# Exploring a nanobody against a DUF3168 protein

The target is a DUF3168 domain-containing protein from Candidatus Bathyarchaeota archaeon.

Target sequence: MTEDPKRTLMTLLSDNWDESGVGFTPKFSTDWYDEKEEMPQVVVSHIITEQRPLGFMADPTTASRKRRGVYAVDVWSKGNQERRWKMVEEVSRILKAKCDAPGGSIEFLLVTSWRDLDQFDVSPKIYRSRAHVEVIYYA

Starting nanobody, numbered sequentially rather than by an antibody scheme: EVQLVESGGGLVQPGRSLTLSCAASGSTSSDYIAGWYRQAPGKQRELVAAIASRGTYYADSVKGRFTISRDNAKNSIYLQMNSLRPEDTALYYCARFEFGRGVKSYWGQGTQVTVSS

The predicted pose of the binder on its target:
């Protein structure tokens, strides 16, 4: 139950966050961005667990519990682009440093990309970036 | 921009060995994680081995048989594949994930490994 890769990723980020270097500590959560929160936020969510190329789950050997999935880490900053960049750098630093021993059910993880998903049609402007994190884990 | 070129694939008999090489060229960063993926027909792409600053990862199916290494002076990574089995048959891709303001990913075109008697 508490070995959900989302929670493991969230805890990994919160436990290793260098507030003195970054200058702030964001709110960490899973699944839900809190629109009412004024502090920067880091949100971890599940995107997909890899399936067979034809869209069918491969028929695993009966004992296999190992999964490969993609998770998102979103960093959100209201009105402050520099805080968004600091969060991108810090998330990347932590996940790189812990890629082979992240804890919980996760055997290995790898940040494969970042993309910006800024919202220009709101005030204050929302600076958002999303990491895709490949996760090898035991279910 | 970084280009990755794989080499060393081929047709071999079960039990034999191959070494795959992946050379990176262009404006490379020293701050990266690199690895080998493989994909067989009808199967999902699989991370086979990865090399990070402090450690390595190996898929269970290759532990004890495959070894990843790197030579940063040559901007190259290698996959030594021993005791090859027919189920190792796949297209093998080199991947490189460079860190900066985010992560930039680079992929090679792939090199075919076929293990057949």
């Amino acid at each position: 139950m508490t070995e959900d890769p989302k929670r493991t990723l969230m805890t990994l980020l919160s436990d290793n966050w260098d507030e003195s270097g970054v200058g702030f500590t964001p709110k960490f959560s899973t699944d839900w961005y809190d629109e009412k929160e004024e502090m920067p936020q880091v949100v971890v969510s599940h995107i997909i667990t890899e399936q067979r190329p034809l869209g069918f789950m491969a028929d695993p050997t009966t004992a296999s519990r190992k999964r490969r999935g993609v998770y998102a880490v979103d960093v959100w900053s209201k009105g402050n682009q520099e805080r968004r960049w600091k969060m991108v750098e810090e998330v990347s630093r932590i996940l790189k440093a812990k890629c082979d021993a992240p804890g919980g059910s996760i055997e290995f993880l790898l940040v494969t990309s970042w993309r910006d998903l800024d919202q220009f049609d709101v005030s204050p402007k929302i600076y958002r970036s999303r990491a895709h994190v490949e996760v090898i884990y035991y279910a | 921009e970084v280009q990755l070129v794989e080499s060393g694939g081929g047709l071999v008999q079960p039990g034999r060995s191959l070494t795959l090489s992946c050379a990176a060229s262009g404006s490379t960063s020293s701050d990266y994680i690199a690895g080998w993926y493989r994909q067989a027909p009808g199967k999902q792409r699989e991370l086979v081995a990865a090399i990070a600053s402090r450690g390595t990862y190996y898929a269970d199916s290759v532990k004890g048989r495959f070894t990843i290494s790197r030579d940063n002076a040559k901007n190259s990574i290698y996959l030594q594949m021993n005791s090859l089995r027919p189920e190792d048959t796949a297209l093998y891709y080199c991947a490189r994930f460079e860190f900066g303001r985010g992560v930039k990913s680079y992929w090679g075109q792939g090199t075919q490994v076929t293990v057949s008697s």

All structures and changes in binding described here are computed predictions, and none has been checked by experiment.

## CDR3 and its neighboring loops

Step 1. What does Gly102Tyr do in the binder's CDR3 loop, where the glycine only grazes target Val88, Ser92 and Trp114?

Result: Predicted binding is about the same, so the starting design remains the baseline, the best design so far, on which each step builds. Tyr102 lies against target Val88, Trp114 and Asp116 and hydrogen-bonds to Asp116, while binder Arg101 gains a salt bridge to target Glu89. These extra contacts bring no clear benefit here.

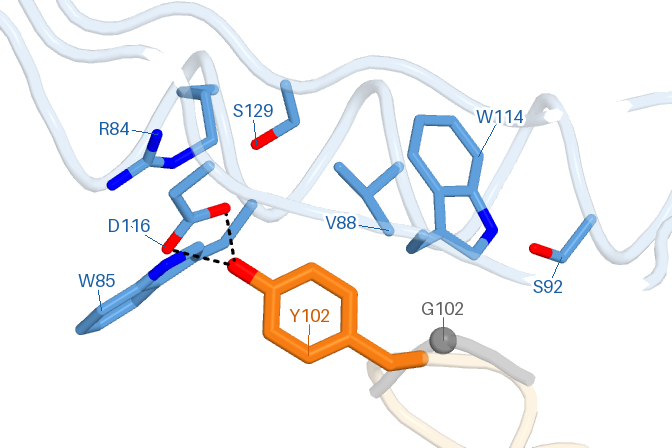
Gly102Tyr, with the old residue in gray, the new one in orange, and target residues including Val88, Trp114 and Asp116 in blue. These views use one predicted model apiece and draw its polar contacts as dashes; only those that persist from model to model count as bonds in the text.

Step 2. What happens with Ser105Asp, at a CDR3 serine that brushes Thr112 on a target strand?

Result: Predicted binding is far weaker, and the binder cannot be placed reliably. So light a contact does not explain the loss, though a carboxylate may pay heavily for shedding water beside this strand.

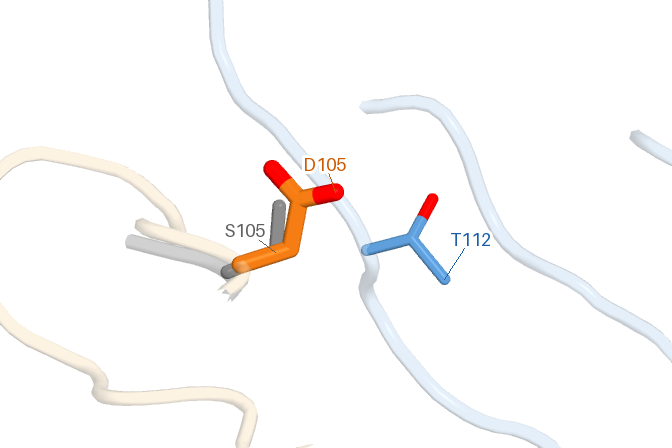
Ser105Asp, overlaid on the baseline pose, beside target Thr112.

Step 3. How do Asp31Gln, Ile33Tyr and Arg101Ile act together? In CDR1, Asp31 forms a salt bridge with target Lys96 and Ile33 rests on target Cys99 and Leu110. In CDR3, Arg101 lies against target Trp85.

Result: The variant is predicted to bind far more weakly, with no dependable arrangement on the target. Lost charges or crowding by the tyrosine could be responsible, but their effects cannot be separated.

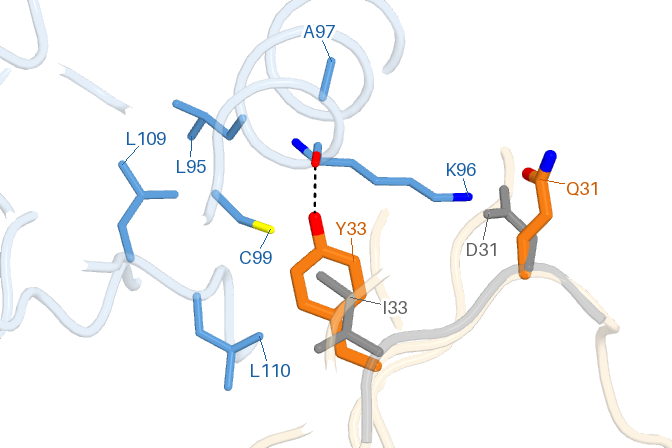
Ile33Tyr and Asp31Gln near target Lys96, Cys99 and Leu110.

Step 4. What follows from Phe99Tyr, which adds a hydroxyl to a CDR3 ring resting on Lys96 of the target helix?

Result: Predicted binding is far stronger, and this variant becomes the baseline. Tyr99 keeps the contact with target Lys96 and also reaches Ser92, a helical turn away, while binder Ile33 now meets Lys96 too. The polar tip probably suits the serine's surroundings as the ring stays against the lysine's carbon chain, although no hydrogen bond appears.

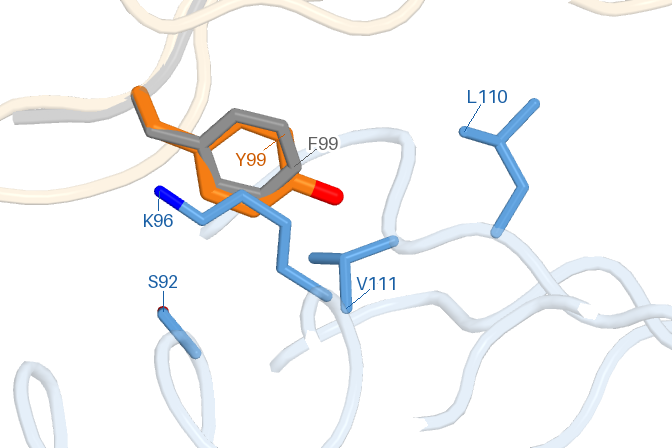
Phe99Tyr among target Ser92, Lys96, Leu110 and Val111.

Step 5. What is the effect of Ile33Arg, Ala52Pro and Phe97Leu, one in each CDR? Ile33 touches target Lys96 and Leu110, Ala52 grazes target Cys99, and Phe97 covers target Leu110 and Thr112.

Result: Predicted binding is much weaker, and no trustworthy complex emerges. Arginine may be unwelcome between a lysine and a leucine, proline may distort CDR2, and leucine offers less surface than phenylalanine. Any of these could contribute.

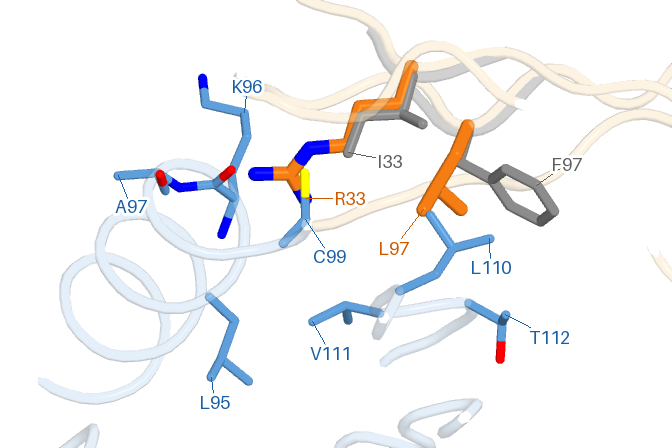
Ile33Arg and Phe97Leu, overlaid on the baseline pose, near target Lys96, Leu110 and Thr112.

## Along the target's strands and helix

Step 6. How does the binder respond to Val103Pro, where the CDR3 valine sits against target strand residues Val111 and Trp114?

Result: It is predicted to bind much more weakly. Pro103 keeps target Trp114 but trades Val111 for Val88. Binder Tyr99 now touches target Val111 and hydrogen-bonds to its backbone, without making up the difference. Proline's rigid ring and missing backbone NH probably fit poorly alongside the strand.

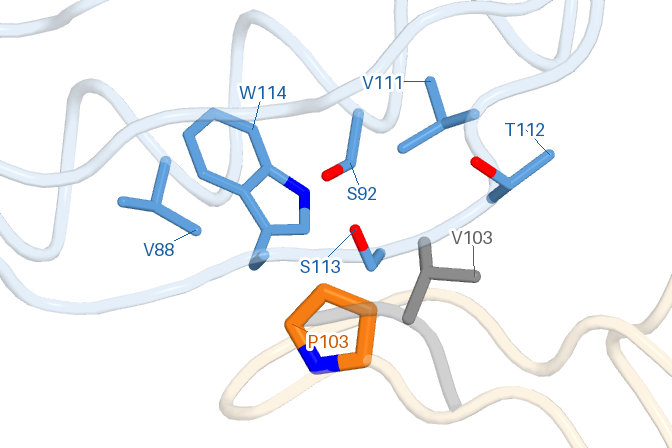
Val103Pro with target Val88, Val111 and Trp114.

Step 7. What comes of combining Tyr57Lys, Val103Thr and Ser105Asp? Tyr57 in CDR2 lies across target Glu107, Phe108 and Ile136, Val103 meets target Val111 and Trp114, and Ser105 skims target Thr112.

Result: Predicted binding is far weaker, and the binder's position is uncertain. Ser105Asp was damaging alone and may be explanation enough, though the other replacements also put more polar groups against hydrophobic surfaces.

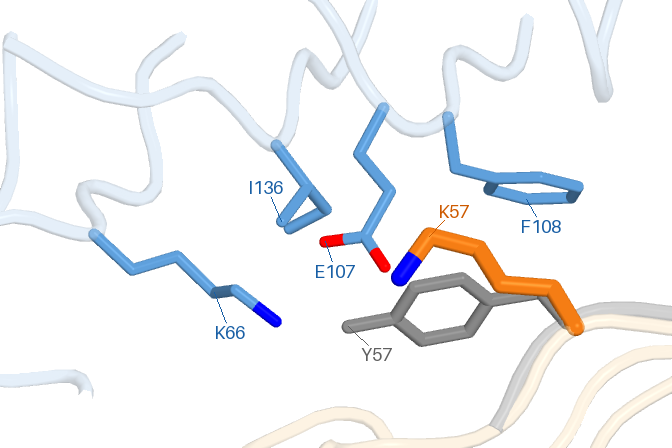
Tyr57Lys, overlaid on the baseline pose, near target Lys66, Glu107, Phe108 and Ile136.

Step 8. What about Val103Leu, which lengthens the hydrophobic side chain facing target Val111 and Trp114?

Result: This design is predicted to bind far more weakly. Leu103 touches target Val111, Thr112 and Ser113 but loses Trp114. Shape seems to matter as well as hydrophobicity, and the compact, beta-branched valine probably fits where leucine must shift.

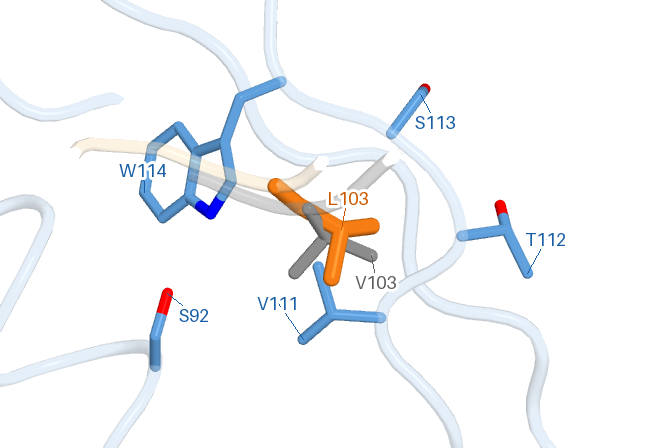
Val103Leu beside target Val111, Thr112, Ser113 and Trp114.

Step 9. What do Tyr99Ala, Arg101Ser and Ser105Asp do to CDR3? Tyr99 contacts target Ser92 and Lys96, and Ser105 lightly touches target Thr112. In this baseline, Arg101 both leans on target Trp85 and pairs with Glu89.

Result: Much weaker binding is predicted, with no reliable placement. Shortening two large side chains presumably removes much of the contact with the helix, but the presence of Ser105Asp prevents assigning the loss to them.

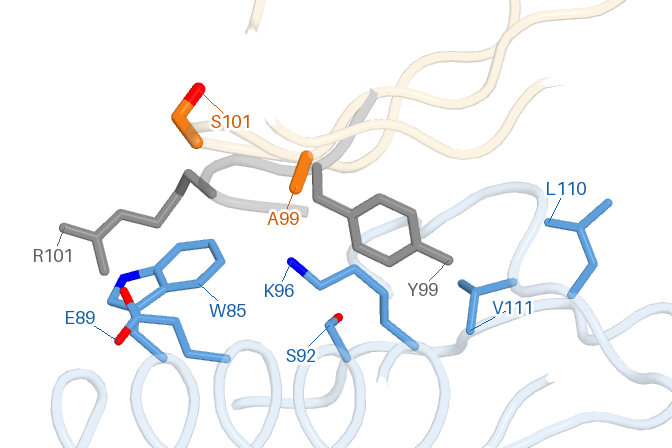
Tyr99Ala and Arg101Ser, overlaid on the baseline pose, near target Trp85, Glu89, Ser92 and Lys96.

Step 10. How does the design fare with Tyr99Phe, Arg101Pro and Val103Pro? Tyr99 meets target Ser92 and Lys96, Arg101 meets target Trp85 and Glu89, and Val103 meets target Val111 and Trp114.

Result: Predicted binding is far weaker, and the complex cannot be modelled with confidence. Steps 4 and 6 already argue against Phe99 and Pro103, and a second proline may constrain the loop further.

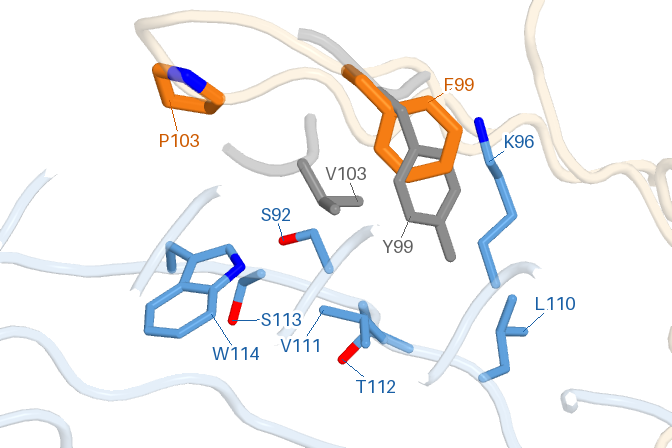
Tyr99Phe and Val103Pro, overlaid on the baseline pose, near target Ser92, Lys96, Val111 and Trp114.

Step 11. What happens with Tyr58Phe, Gly102Ser and Val103Glu? Tyr58 brushes target Glu107, Gly102 skims target Val88 and Trp114, and Val103 rests on target Val111 and Trp114.

Result: The variant is predicted to bind much more weakly and finds no convincing position. A charged glutamate at the valine's hydrophobic site is a plausible cause, although it is never tested alone.

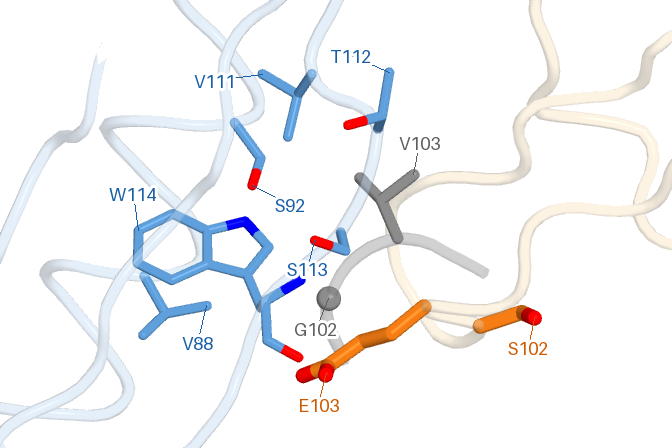
Val103Glu and Gly102Ser, overlaid on the baseline pose, near target Val88, Val111 and Trp114.

## The CDR1 and CDR2 contacts

Step 12. What does Asp31Gln do by itself, removing the charge that pairs with target Lys96?

Result: Predicted binding is essentially unchanged, and the baseline keeps Asp31. Gln31 has no lasting contact with the target, and the binder sits differently. The salt bridge appears dispensable, though the altered pose makes that inference less secure.

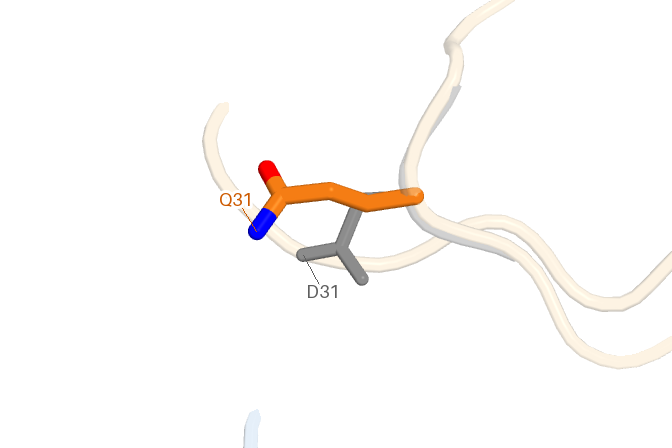
Asp31Gln, with the baseline binder overlaid on the new pose and no target residue near enough to draw.

Step 13. How does Tyr57His affect the patch where the tyrosine covers target Glu107, Phe108 and Ile136?

Result: Predicted binding is weaker. His57 retains target Glu107 and Phe108 but no longer reaches Ile136. The smaller, more polar ring probably covers this partly hydrophobic surface less well.

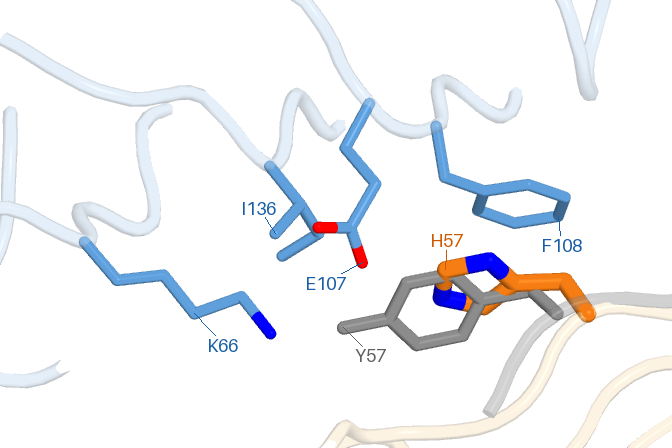
Tyr57His with target Lys66, Glu107, Phe108 and Ile136.

## The loops around target Lys96 and Trp114

Step 14. What is the joint effect of Ser53Asp, Gly102Tyr and Lys104Arg? Binder Ser53 and Lys104 make no consistent contact, while Gly102 grazes target Val88 and Trp114.

Result: The design is predicted to bind more tightly, and all three replacements join Tyr99 in the baseline. Tyr102 sits against target Val88, Trp114 and Asp116, with a hydrogen bond to Asp116. Asp53 just reaches target Lys96, and Arg104 brushes target Thr112. The tyrosine spans helix and strand, and the aspartate may add attraction to the lysine. Since Gly102Tyr alone made no clear difference in the starting design, the credit belongs to the combination.

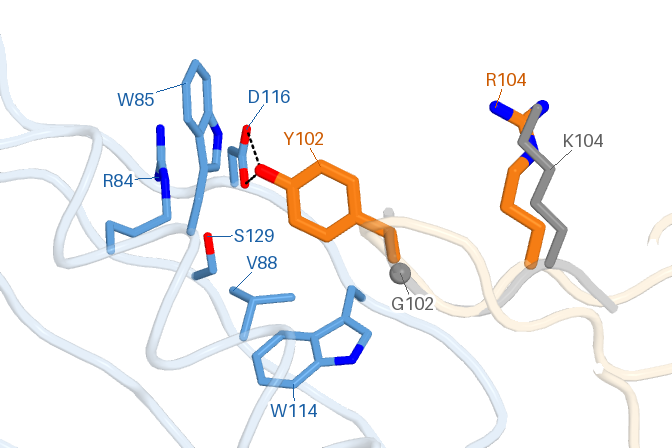
Gly102Tyr and Lys104Arg, with target Trp85, Val88, Trp114 and Asp116.

Step 15. What follows from Tyr99Asn, which puts a short amide in place of the ring against target Ser92 and Lys96?

Result: Predicted binding is far weaker. Asn99 still touches target Lys96 but loses Ser92. Added packing of binder Asp31 on target Lys96, and of binder Asp60 on target Lys66, does not compensate. Polarity without the ring's reach seems insufficient.

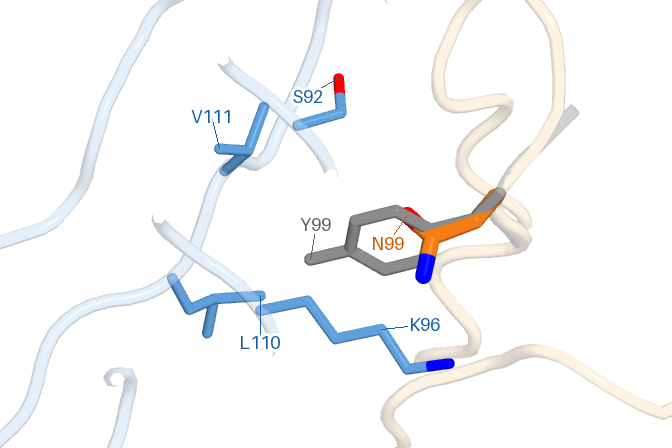
Tyr99Asn among target Ser92, Lys96, Leu110 and Val111.

Step 16. How do Asp53Asn, Thr56Ala and Tyr99Phe fare together? Asp53 grazes target Lys96, Thr56 has no persistent contact, and Tyr99 lies against target Ser92 and Lys96.

Result: The variant is predicted to bind far more weakly. Phe99 keeps target Lys96 but loses Ser92, Asn53 skims target Lys96 and Ala97, and Ala56 stays out of contact. Binder Asp31, Tyr102 and Val103 gain packing on target Lys96, Trp85 and Thr112, respectively. Step 4 points to the missing hydroxyl as a likely cause, though the CDR2 replacements may contribute.

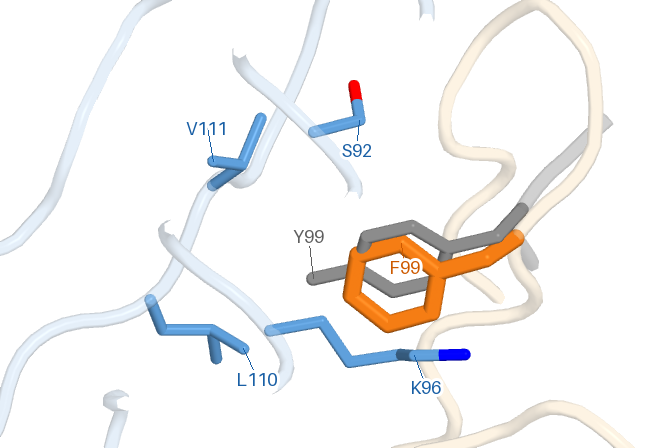
Tyr99Phe among target Ser92, Lys96, Leu110 and Val111.

Step 17. What comes of Ile33Ser, Asp53Trp and Tyr99Trp? Ile33 rests on target Leu110, Asp53 brushes target Lys96, and Tyr99 contacts target Ser92 and Lys96.

Result: Weaker binding is predicted, so the baseline stands. Trp99 covers target Ser92, Lys96 and Val111, Trp53 leans on target Lys96, and binder Val103 adds target Thr112 and Ser113. However, Ser33 hardly reaches target Leu110, binder Phe97 loses that same leucine, and binder Leu47 loses target Phe108. The lost hydrophobic packing may outweigh the new contacts.

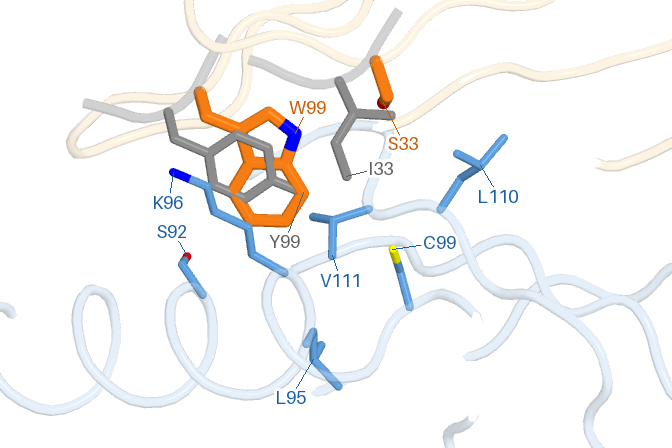
Tyr99Trp and Ile33Ser near target Ser92, Lys96, Leu110 and Val111.

## The whole interface

The best design comes from step 14 and carries Ser53Asp, Phe99Tyr, Gly102Tyr and Lys104Arg. It is predicted to bind far more tightly than the starting nanobody, and its interface is modelled with moderate confidence.

Its sequence: EVQLVESGGGLVQPGRSLTLSCAASGSTSSDYIAGWYRQAPGKQRELVAAIADRGTYYADSVKGRFTISRDNAKNSIYLQMNSLRPEDTALYYCARFEYGRYVRSYWGQGTQVTVSS

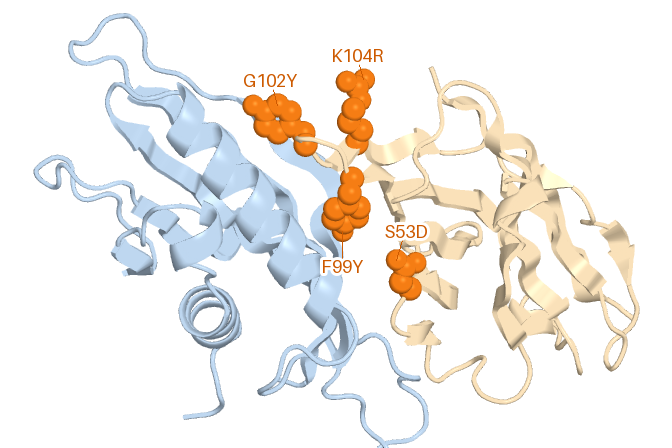
The final complex, with the target in pale blue, the binder in pale orange, and side chains that differ from the start as orange spheres.

What does this target want from a binder? The predictions favor a CDR3 that covers both the helix and the neighboring strand. The clearest preference is for tyrosine at binder position 99, reaching target Ser92 as well as Lys96, where phenylalanine and asparagine fall short. At position 103 they favor a compact valine against target Val111 and Trp114, over either leucine or proline. Binder Tyr102, hydrogen-bonded to target Asp116, is favored in company with Asp53 and Arg104. Binder Arg101 complements target Trp85 and Glu89, though it is never replaced alone.

Across the strands, the predictions favor hydrophobic cover, with binder Ile33 and Phe97 on target Leu110, and binder Leu47, Ala50 and Tyr57 on target Phe108. Of these, only Tyr57 is tested singly, and it is preferred to histidine. The framework adds polar contacts that go untested, from binder Tyr37 to target Glu134 and from binder Asp60 to target Lys66. The salt bridge made by binder Asp31 seems more negotiable.

In the binder, the predictions argue against aspartate at 105, a short side chain at 99, a longer or backbone-constraining residue at 103, and added bulk that comes at the expense of packing on the target's Phe108 and Leu110.